Designing a small helical binder for a SpoIIAA-like protein

A phenylalanine sits on a helix of the SpoIIAA-like protein from Maricaulis, the only aromatic hydrocarbon side chain in a site otherwise rich in alanine and proline. A 64-residue minibinder was modeled against this site and mutated, with each variant compared to the best so far, the working design. The structures and binding effects are a prediction model's informed guesses, and none was measured.

The target sequence, possibly one domain of the protein: MEFEFEPENRLCIYRISGQVTTDLLMATFARARAHEGWSDHYDFMTILTRASLSAMPGPAMTELQTRMAKADPVKSGPRRRAAIVCNDELSHAMLAFWEATAGQRLTTEERVFETERDARAWLAEAP

The starting binder: MSKKYKKNLRLAERMAKIYKDTPDDLRIAVIAMMDKYGLKDEKERSLIKKEVEKLLEEYEKEKQ

Predicted complex (target, then binder):
Amino acid sequence: MEFEFEPENRLCIYRISGQVTTDLLMATFARARAHEGWSDHYDFMTILTRASLSAMPGPAMTELQTRMAKADPVKSGPRRRAAIVCNDELSHAMLAFWEATAGQRLTTEERVFETERDARAWLAEAP
Amino acid sequence: MSKKYKKNLRLAERMAKIYKDTPDDLRIAVIAMMDKYGLKDEKERSLIKKEVEKLLEEYEKEKQ
């Protein structure tokens, strides 16, 4: 799993492949936050390419949401957006659960897209 | 049956294998999926929900 920053777009990008687990995601998020390029003002785009969510049923997703909320406490400023890009049909269907439940635990606005183009268009919209 | 119905049914069956131990979360996920993929026909939605319940019963019997 990798991350990169696009300062011109105020964006932190995660690229995820292979089997996804809560611990691996949390470790990746922690490395990005510790990086010199990090800004608390960045929105997020997570791109799934050949990723498996078979280890992420509902309880694992809600555990992840809980751990993410604890690791990134409420901050002042505009609400940040988190786009998830996934064109695999099964993963997209499973992420409908994430989209339906994330608002209970996370302060970010979470949306799932089939394409990076649509995700970027949404992230570029005025708040 | 529509193409949307067949797609949502195949995905529901695959999700049921992953969610077999957490049936309430599966029910939430299936409803969210049908909304996301635009399956609006109430008869088709009801058939998918019934098939999900049937699969959950079958998985429960396999544990015994």

That phenylalanine is the target's Phe97. In the starting model, the binder's first helix ran past the target's Glu89, Leu90, Ala93 and Met94 toward a stretch from Ser54 to Pro59. Its second helix came back over Phe97, Ala96 and His92.

Taken as a pair, R14S+A32S appeared to disfavor binding in the model. Both serines kept the old contacts, position 14 with the target's Leu90 and position 32 with its Ala96. Elsewhere, the binder's Lys36 lost a hydrogen bond to the backbone of Val112, and its Tyr37 left His92. Polar hydroxyls may have suited these nonpolar partners poorly, but neither mutation was isolated, and the starting design stayed.

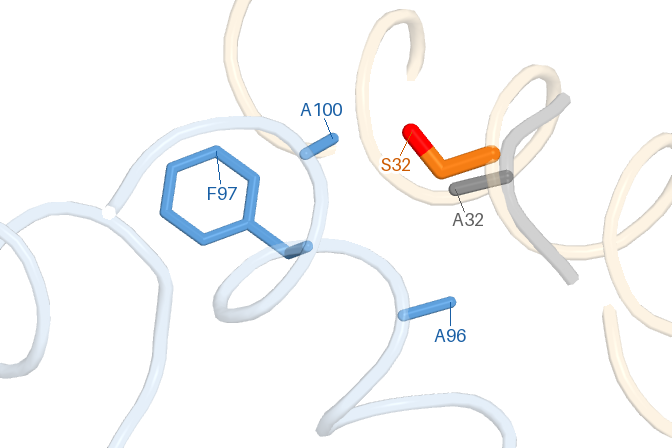
A32S near the target's Ala96, Phe97 and Ala100, with the old side chain gray, the new one orange and target residues blue. Each close-up shows one of several predicted models, with close polar atoms joined by dashes; some don't hold up in repeat predictions, and the text doesn't count them.

Modeling suggested that, upon I18Y+T22W+D25L, the binder lost much of its affinity. Ile18 had rested against the target's Ser54 and Met94, loop residue Thr22 against Pro59, and Asp25 against Gly58 and Phe97. The variant could not be placed reliably. Two added rings may have crowded this end of the site.

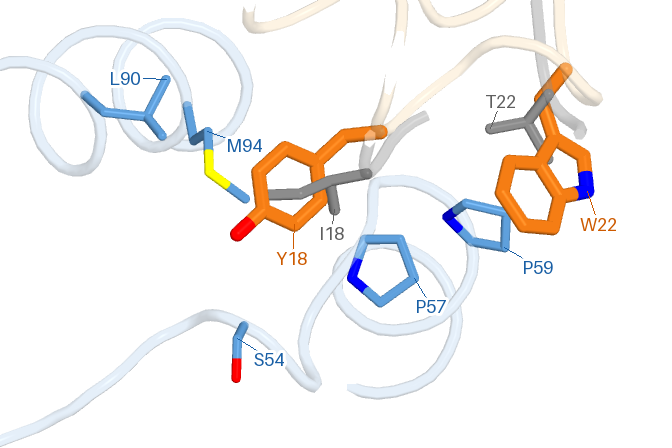
I18Y and T22W with the target's Ser54, Pro57, Pro59, Leu90 and Met94.

The predicted binding call for L11P was a large loss. Leu11, in the first helix, had covered the target's Glu89, Leu90 and Ala93, and no dependable binding mode remained. Proline lacks the backbone NH that a helix needs, so it probably distorted the helix as well as removing leucine's nonpolar reach.

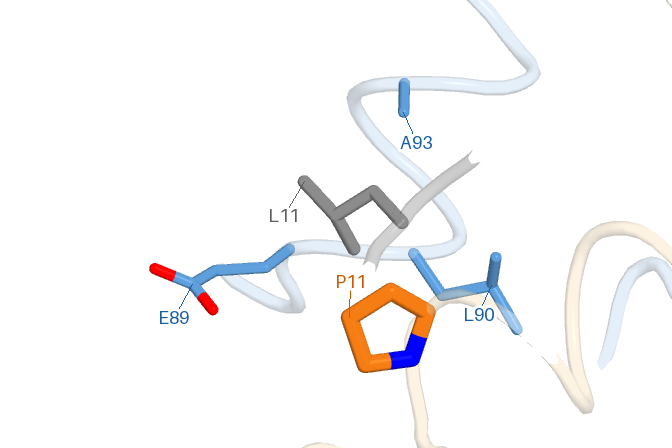
L11P, overlaid on the earlier design's pose, beside the target's Glu89, Leu90 and Ala93.

Taken together, E13K+T22S+M34L appeared to favor binding strongly in the model, and this became the working design. Positions 13 and 34 had no steady hold on the target before or after, while Ser22 lay against Pro59 as threonine had. The binder's Tyr19 gained a hydrogen bond to the backbone of Gly58, its Asp25 reached Pro59, and its Lys36 met Ala96 while losing the bond to Val112. The binder may have settled differently on the site, though no single mutation can be credited.

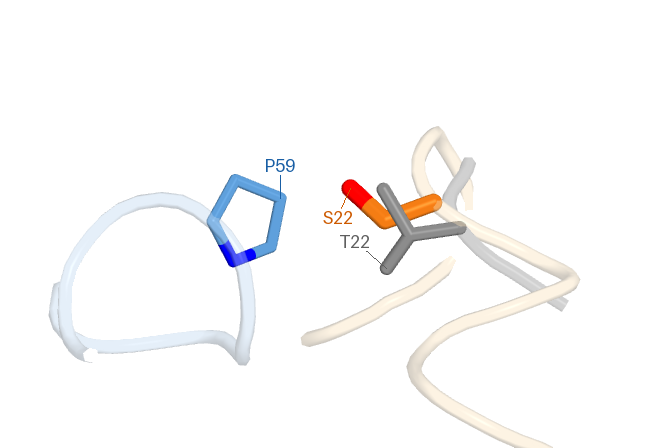
T22S next to the target's Pro59.

Modeling suggested that, upon I18Y+A29V, affinity fell sharply. Ile18 had been nestled among the target's Ser54, Pro57 and Met94, and Ala29 had faced Phe97. The model found no convincing placement for the variant. Both mutations added bulk where the surfaces already met, so either could have pushed them apart.

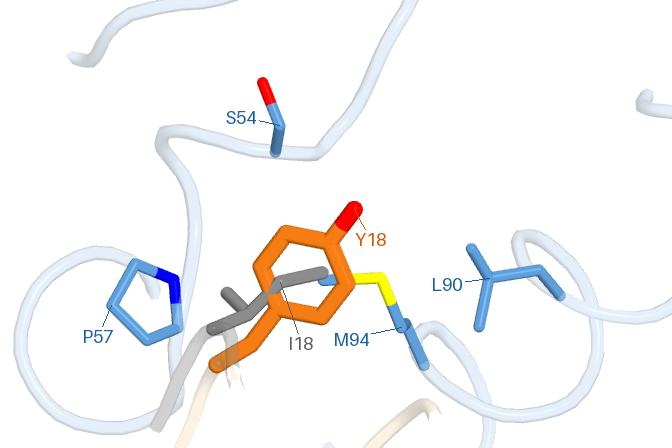
I18Y among the target's Ser54, Pro57, Leu90 and Met94.

The predicted binding call for I31T+Y37S was a gain, and both mutations were carried forward. Position 31, in the second helix, made no lasting target contact with either side chain. Tyr37 had leaned on the target's Ala93, and serine gave that up. The contacts did not explain the improvement, but the ring was evidently dispensable in this combination.

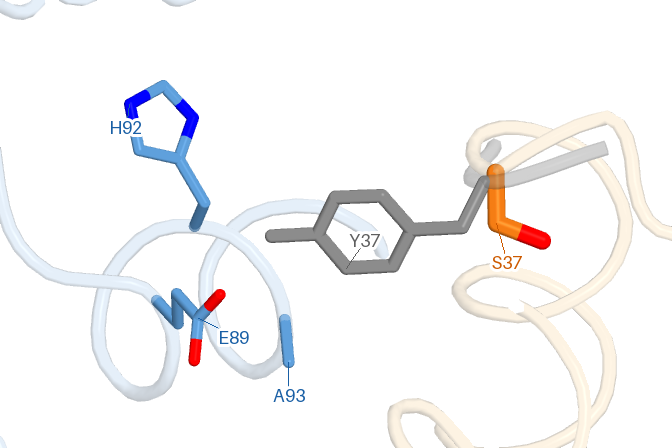
Y37S with the target's Glu89, His92 and Ala93.

Taken on its own, A29W appeared to disfavor binding heavily, and the predicted complex became unreliable. Alanine's methyl group had sat directly against the target's Phe97. An aromatic partner for a phenylalanine can look attractive, but the binder's helix probably passed too close to leave room for tryptophan.

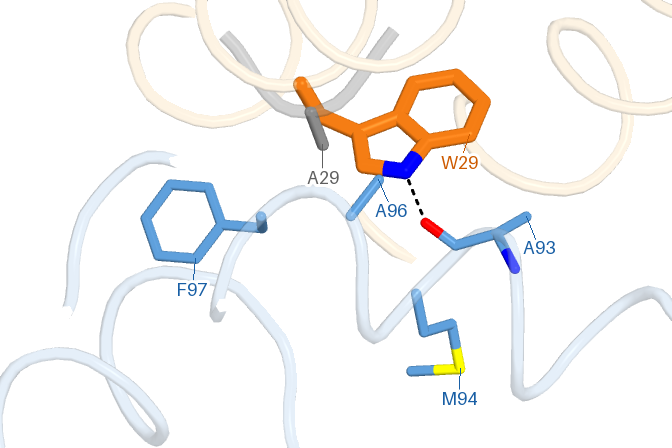
A29W facing the target's Ala93, Met94, Ala96 and Phe97.

Modeling suggested that, upon Y19F, the binder gained affinity, and the mutation joined the working design. Tyr19 had touched the target's Pro57 and Gly58 and hydrogen-bonded to the Gly58 backbone. Phenylalanine gave up that bond, kept both neighbors and added Phe97, while the binder's Asp25 slipped off Pro59. A fully nonpolar ring apparently suited this spot well enough to outweigh the hydrogen bond.

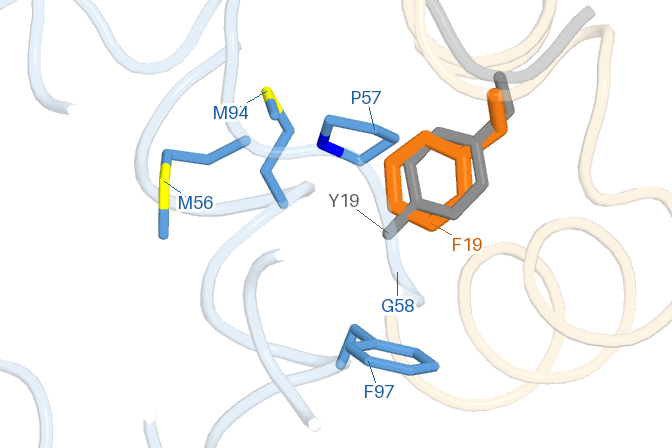
Y19F amid the target's Met56, Pro57, Gly58, Met94 and Phe97.

The predicted binding call for L11E+D25N was a large loss, with no trustworthy complex. Leu11 had lain on the target's Glu89, Leu90 and Ala93, and Asp25 on Gly58 and Phe97. Glutamate would bring a negative charge to a largely nonpolar patch beside another glutamate. That made it the likelier cause, although the milder change to asparagine was not tested separately.

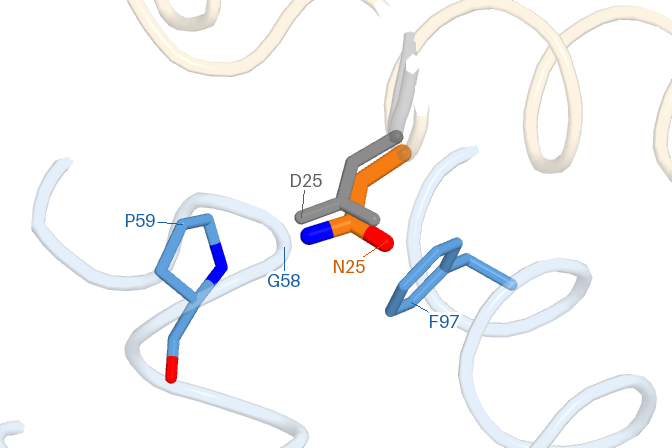
D25N, superposed on the earlier design's pose, near the target's Gly58, Pro59 and Phe97.

Taken together, R10Y+L11E+M33H appeared to disfavor binding strongly, leaving the modeled placement uncertain. The mutations removed Arg10's salt bridge to the target's Glu89, again put an acid in place of Leu11, and set a polar ring where Met33 had touched Ala93. Losing a positive charge while adding a negative one plausibly made the approach to Glu89 worse still.

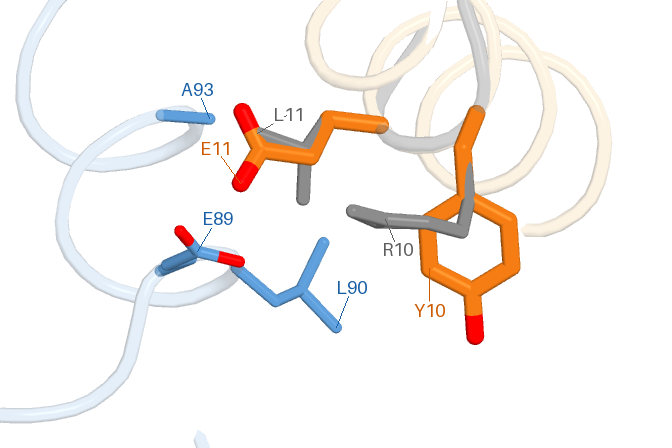
L11E and R10Y, laid onto the earlier design's pose, with the target's Glu89, Leu90 and Ala93.

Modeling suggested that, upon M33A, the binder retained its affinity. Alanine still touched the target's Ala93 from the second helix, so most of methionine's length seemed unnecessary. With no advantage to the change, the working design kept Met33.

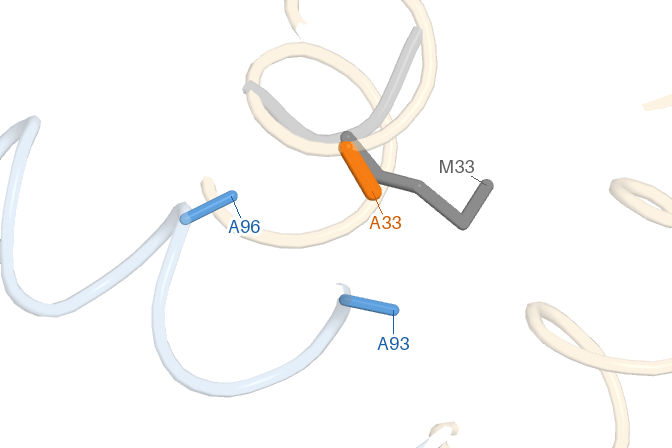
M33A opposite the target's Ala93 and Ala96.

The predicted binding call for R14W was no change, and it was not adopted. Tryptophan lay against the target's Leu90 just as arginine had. Accepting such different large side chains suggested that this position had open space around it and little to gain from extra nonpolar surface.

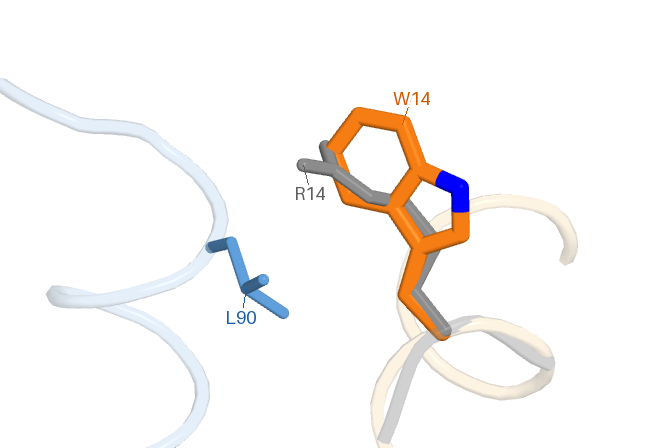
R14W beside the target's Leu90.

Taken on its own, K7R appeared to be binding-neutral in the model. Arginine preserved both the packing and the salt bridge with the target's Glu89, as might be expected from one long, positive side chain replacing another. Lys7 stayed.

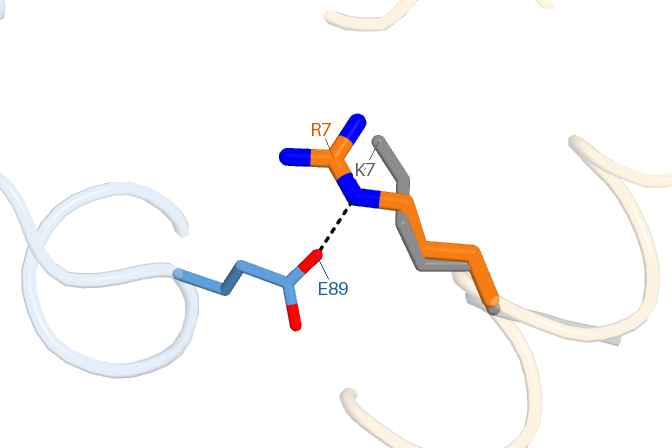
K7R and the target's Glu89.

Modeling suggested that, upon F19R+A29G, the binder lost a great deal of affinity. Arg19 still reached the target's Pro57 and Phe97 and hydrogen-bonded to the backbone of Met94, but left Gly58. Gly29 only grazed Phe97. The binder's Met15 came off Met94 and its Ile18 off Pro57, though Lys36 regained its bond to Val112. The added hydrogen bonds apparently could not repay the looser nonpolar fit, and glycine may also have weakened the helix.

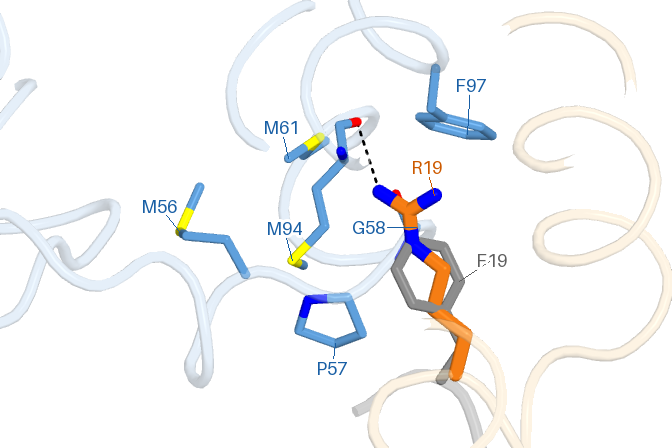
F19R with the target's Met56, Pro57, Gly58, Met61, Met94 and Phe97.

The predicted binding call for L11A+I18R+D25Y was a large loss, and the variant had no well-defined position on the target. It shortened the side chain covering the target's Leu90 and Ala93, put a charge between Pro57 and Met94, and added a ring beside Gly58 and Phe97. Any of these could have spoiled the fit.

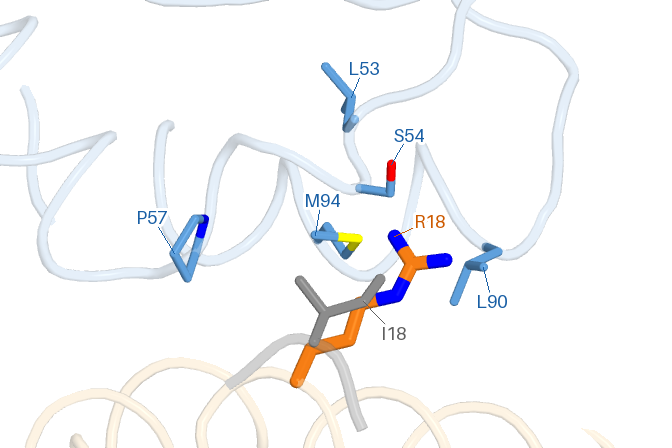
I18R near the target's Leu53, Ser54, Pro57, Leu90 and Met94.

Taken as a pair, K7E+R14Q appeared to be binding-neutral in the model and was not kept. Glu7 lost the salt bridge and all steady contact with the target's Glu89, while Gln14 still touched Leu90. Since even a charge reversal was tolerated, the bridge from position 7 probably contributed little, as is common for ion pairs exposed to water.

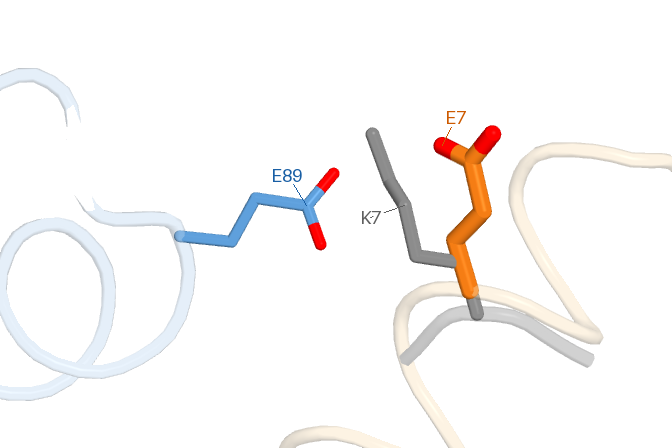
K7E with the target's Glu89.

Modeling suggested that, upon R10K+M15L, affinity held about level, so the working design was unchanged. Lys10 did not maintain arginine's salt bridge to the target's Glu89, while Leu15 took over methionine's contacts with Ala93 and Met94. The binder's Leu11 drew away from Leu90 and Ala93, but its Ile18 picked up Leu90 and its Lys36 touched Ala96. The packing seemed to be redistributed at little net cost.

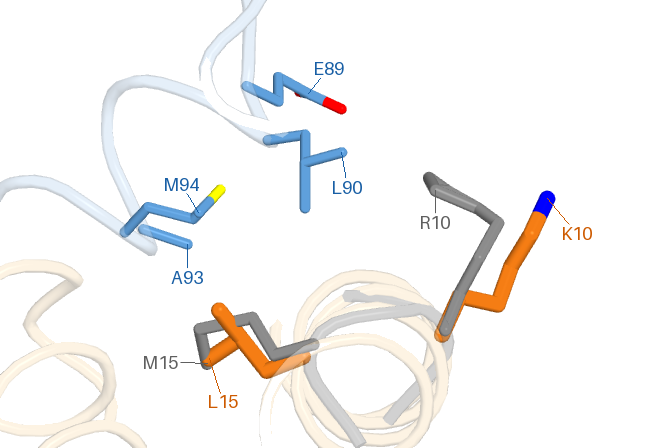
M15L and R10K with the target's Glu89, Leu90, Ala93 and Met94.

The predicted binding call for K7G+A32Y+K36L was a large loss, with no credible docked arrangement. Lys7 and Lys36 had formed salt bridges to the target's Glu89 and Glu99, respectively, and Ala32 had sat against Ala96. Position 7 had already done without its bridge, so suspicion fell more on tyrosine's bulk, the lost Glu99 pairing or glycine's effect on the helix.

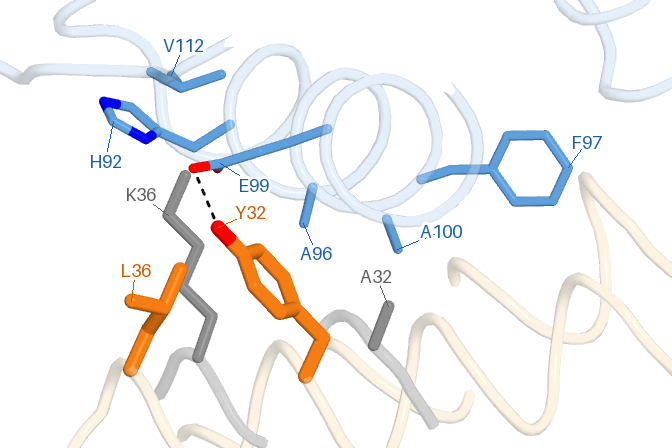
A32Y and K36L near the target's His92, Ala96, Phe97, Glu99, Ala100 and Val112.

Taken together, L11F+F19M+A32L appeared to disfavor binding severely, and the model could not settle on a complex. The mutations put a ring over the target's Leu90 and Ala93, removed the ring between Pro57 and Phe97, and enlarged the side chain facing Ala96. All the replacements were hydrophobic, which suggested that shape mattered here as well as greasiness.

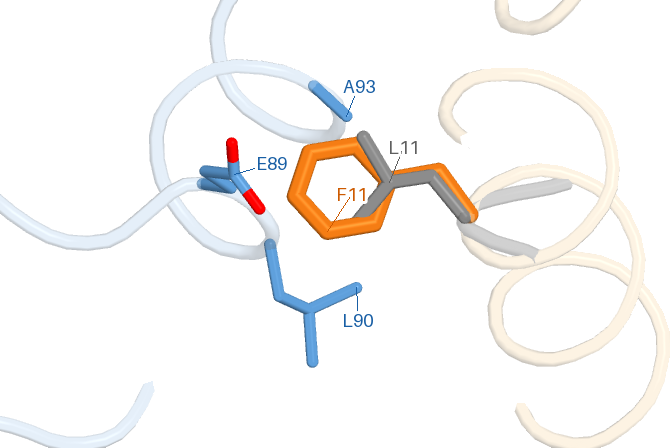
L11F, overlaid on the earlier design's pose, by the target's Glu89, Leu90 and Ala93.

The best design overall carried E13K+Y19F+T22S+I31T+M34L+Y37S. It was predicted to bind far better than the start, with a confidently modeled interface.

Its sequence: MSKKYKKNLRLAKRMAKIFKDSPDDLRIAVTAMLDKSGLKDEKERSLIKKEVEKLLEEYEKEKQ

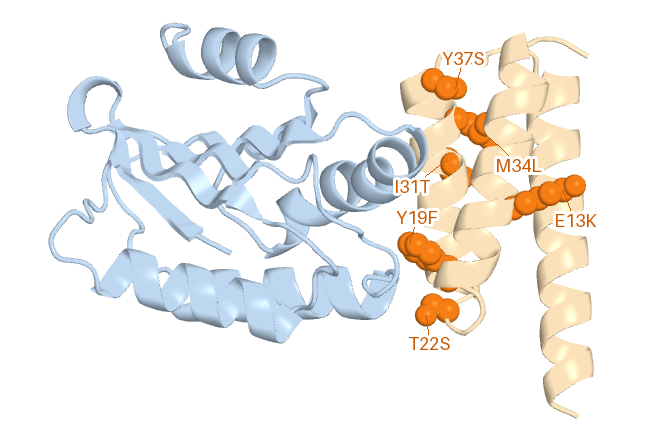
The whole final complex, with the target pale blue, the binder pale orange and side chains that differ from the start as orange spheres.

The predictions favor a close, mostly nonpolar fit over the target's Leu90, Ala93, Met94 and Phe97. On the binder's first helix, that means leucine at 11, methionine or leucine at 15, isoleucine at 18, and phenylalanine at 19 to span Pro57, Gly58 and Phe97. On the second helix, they favor alanines at 29 and 32, facing Phe97 and Ala96, with Asp25 and Ile28 also bordering Phe97. The preferences at 18, 25 and 32 rest only on combined mutations, and 28 was never varied.

The predictions are more relaxed at the edges. Positions 7, 10, 14 and 33 each accepted substitutions, and the salt bridges to the target's Glu89 seemed individually expendable, while the value of Lys36's bridge to Glu99 remained unresolved. They favor keeping Lys13, Ser22 and Leu34 as one group and Thr31 and Ser37 as another. They argue against proline at 11 and bulk at 29 and, less directly, against charge at 11, 18 or 19, larger side chains at 18 or 32, and giving up snug nonpolar packing for extra hydrogen bonds.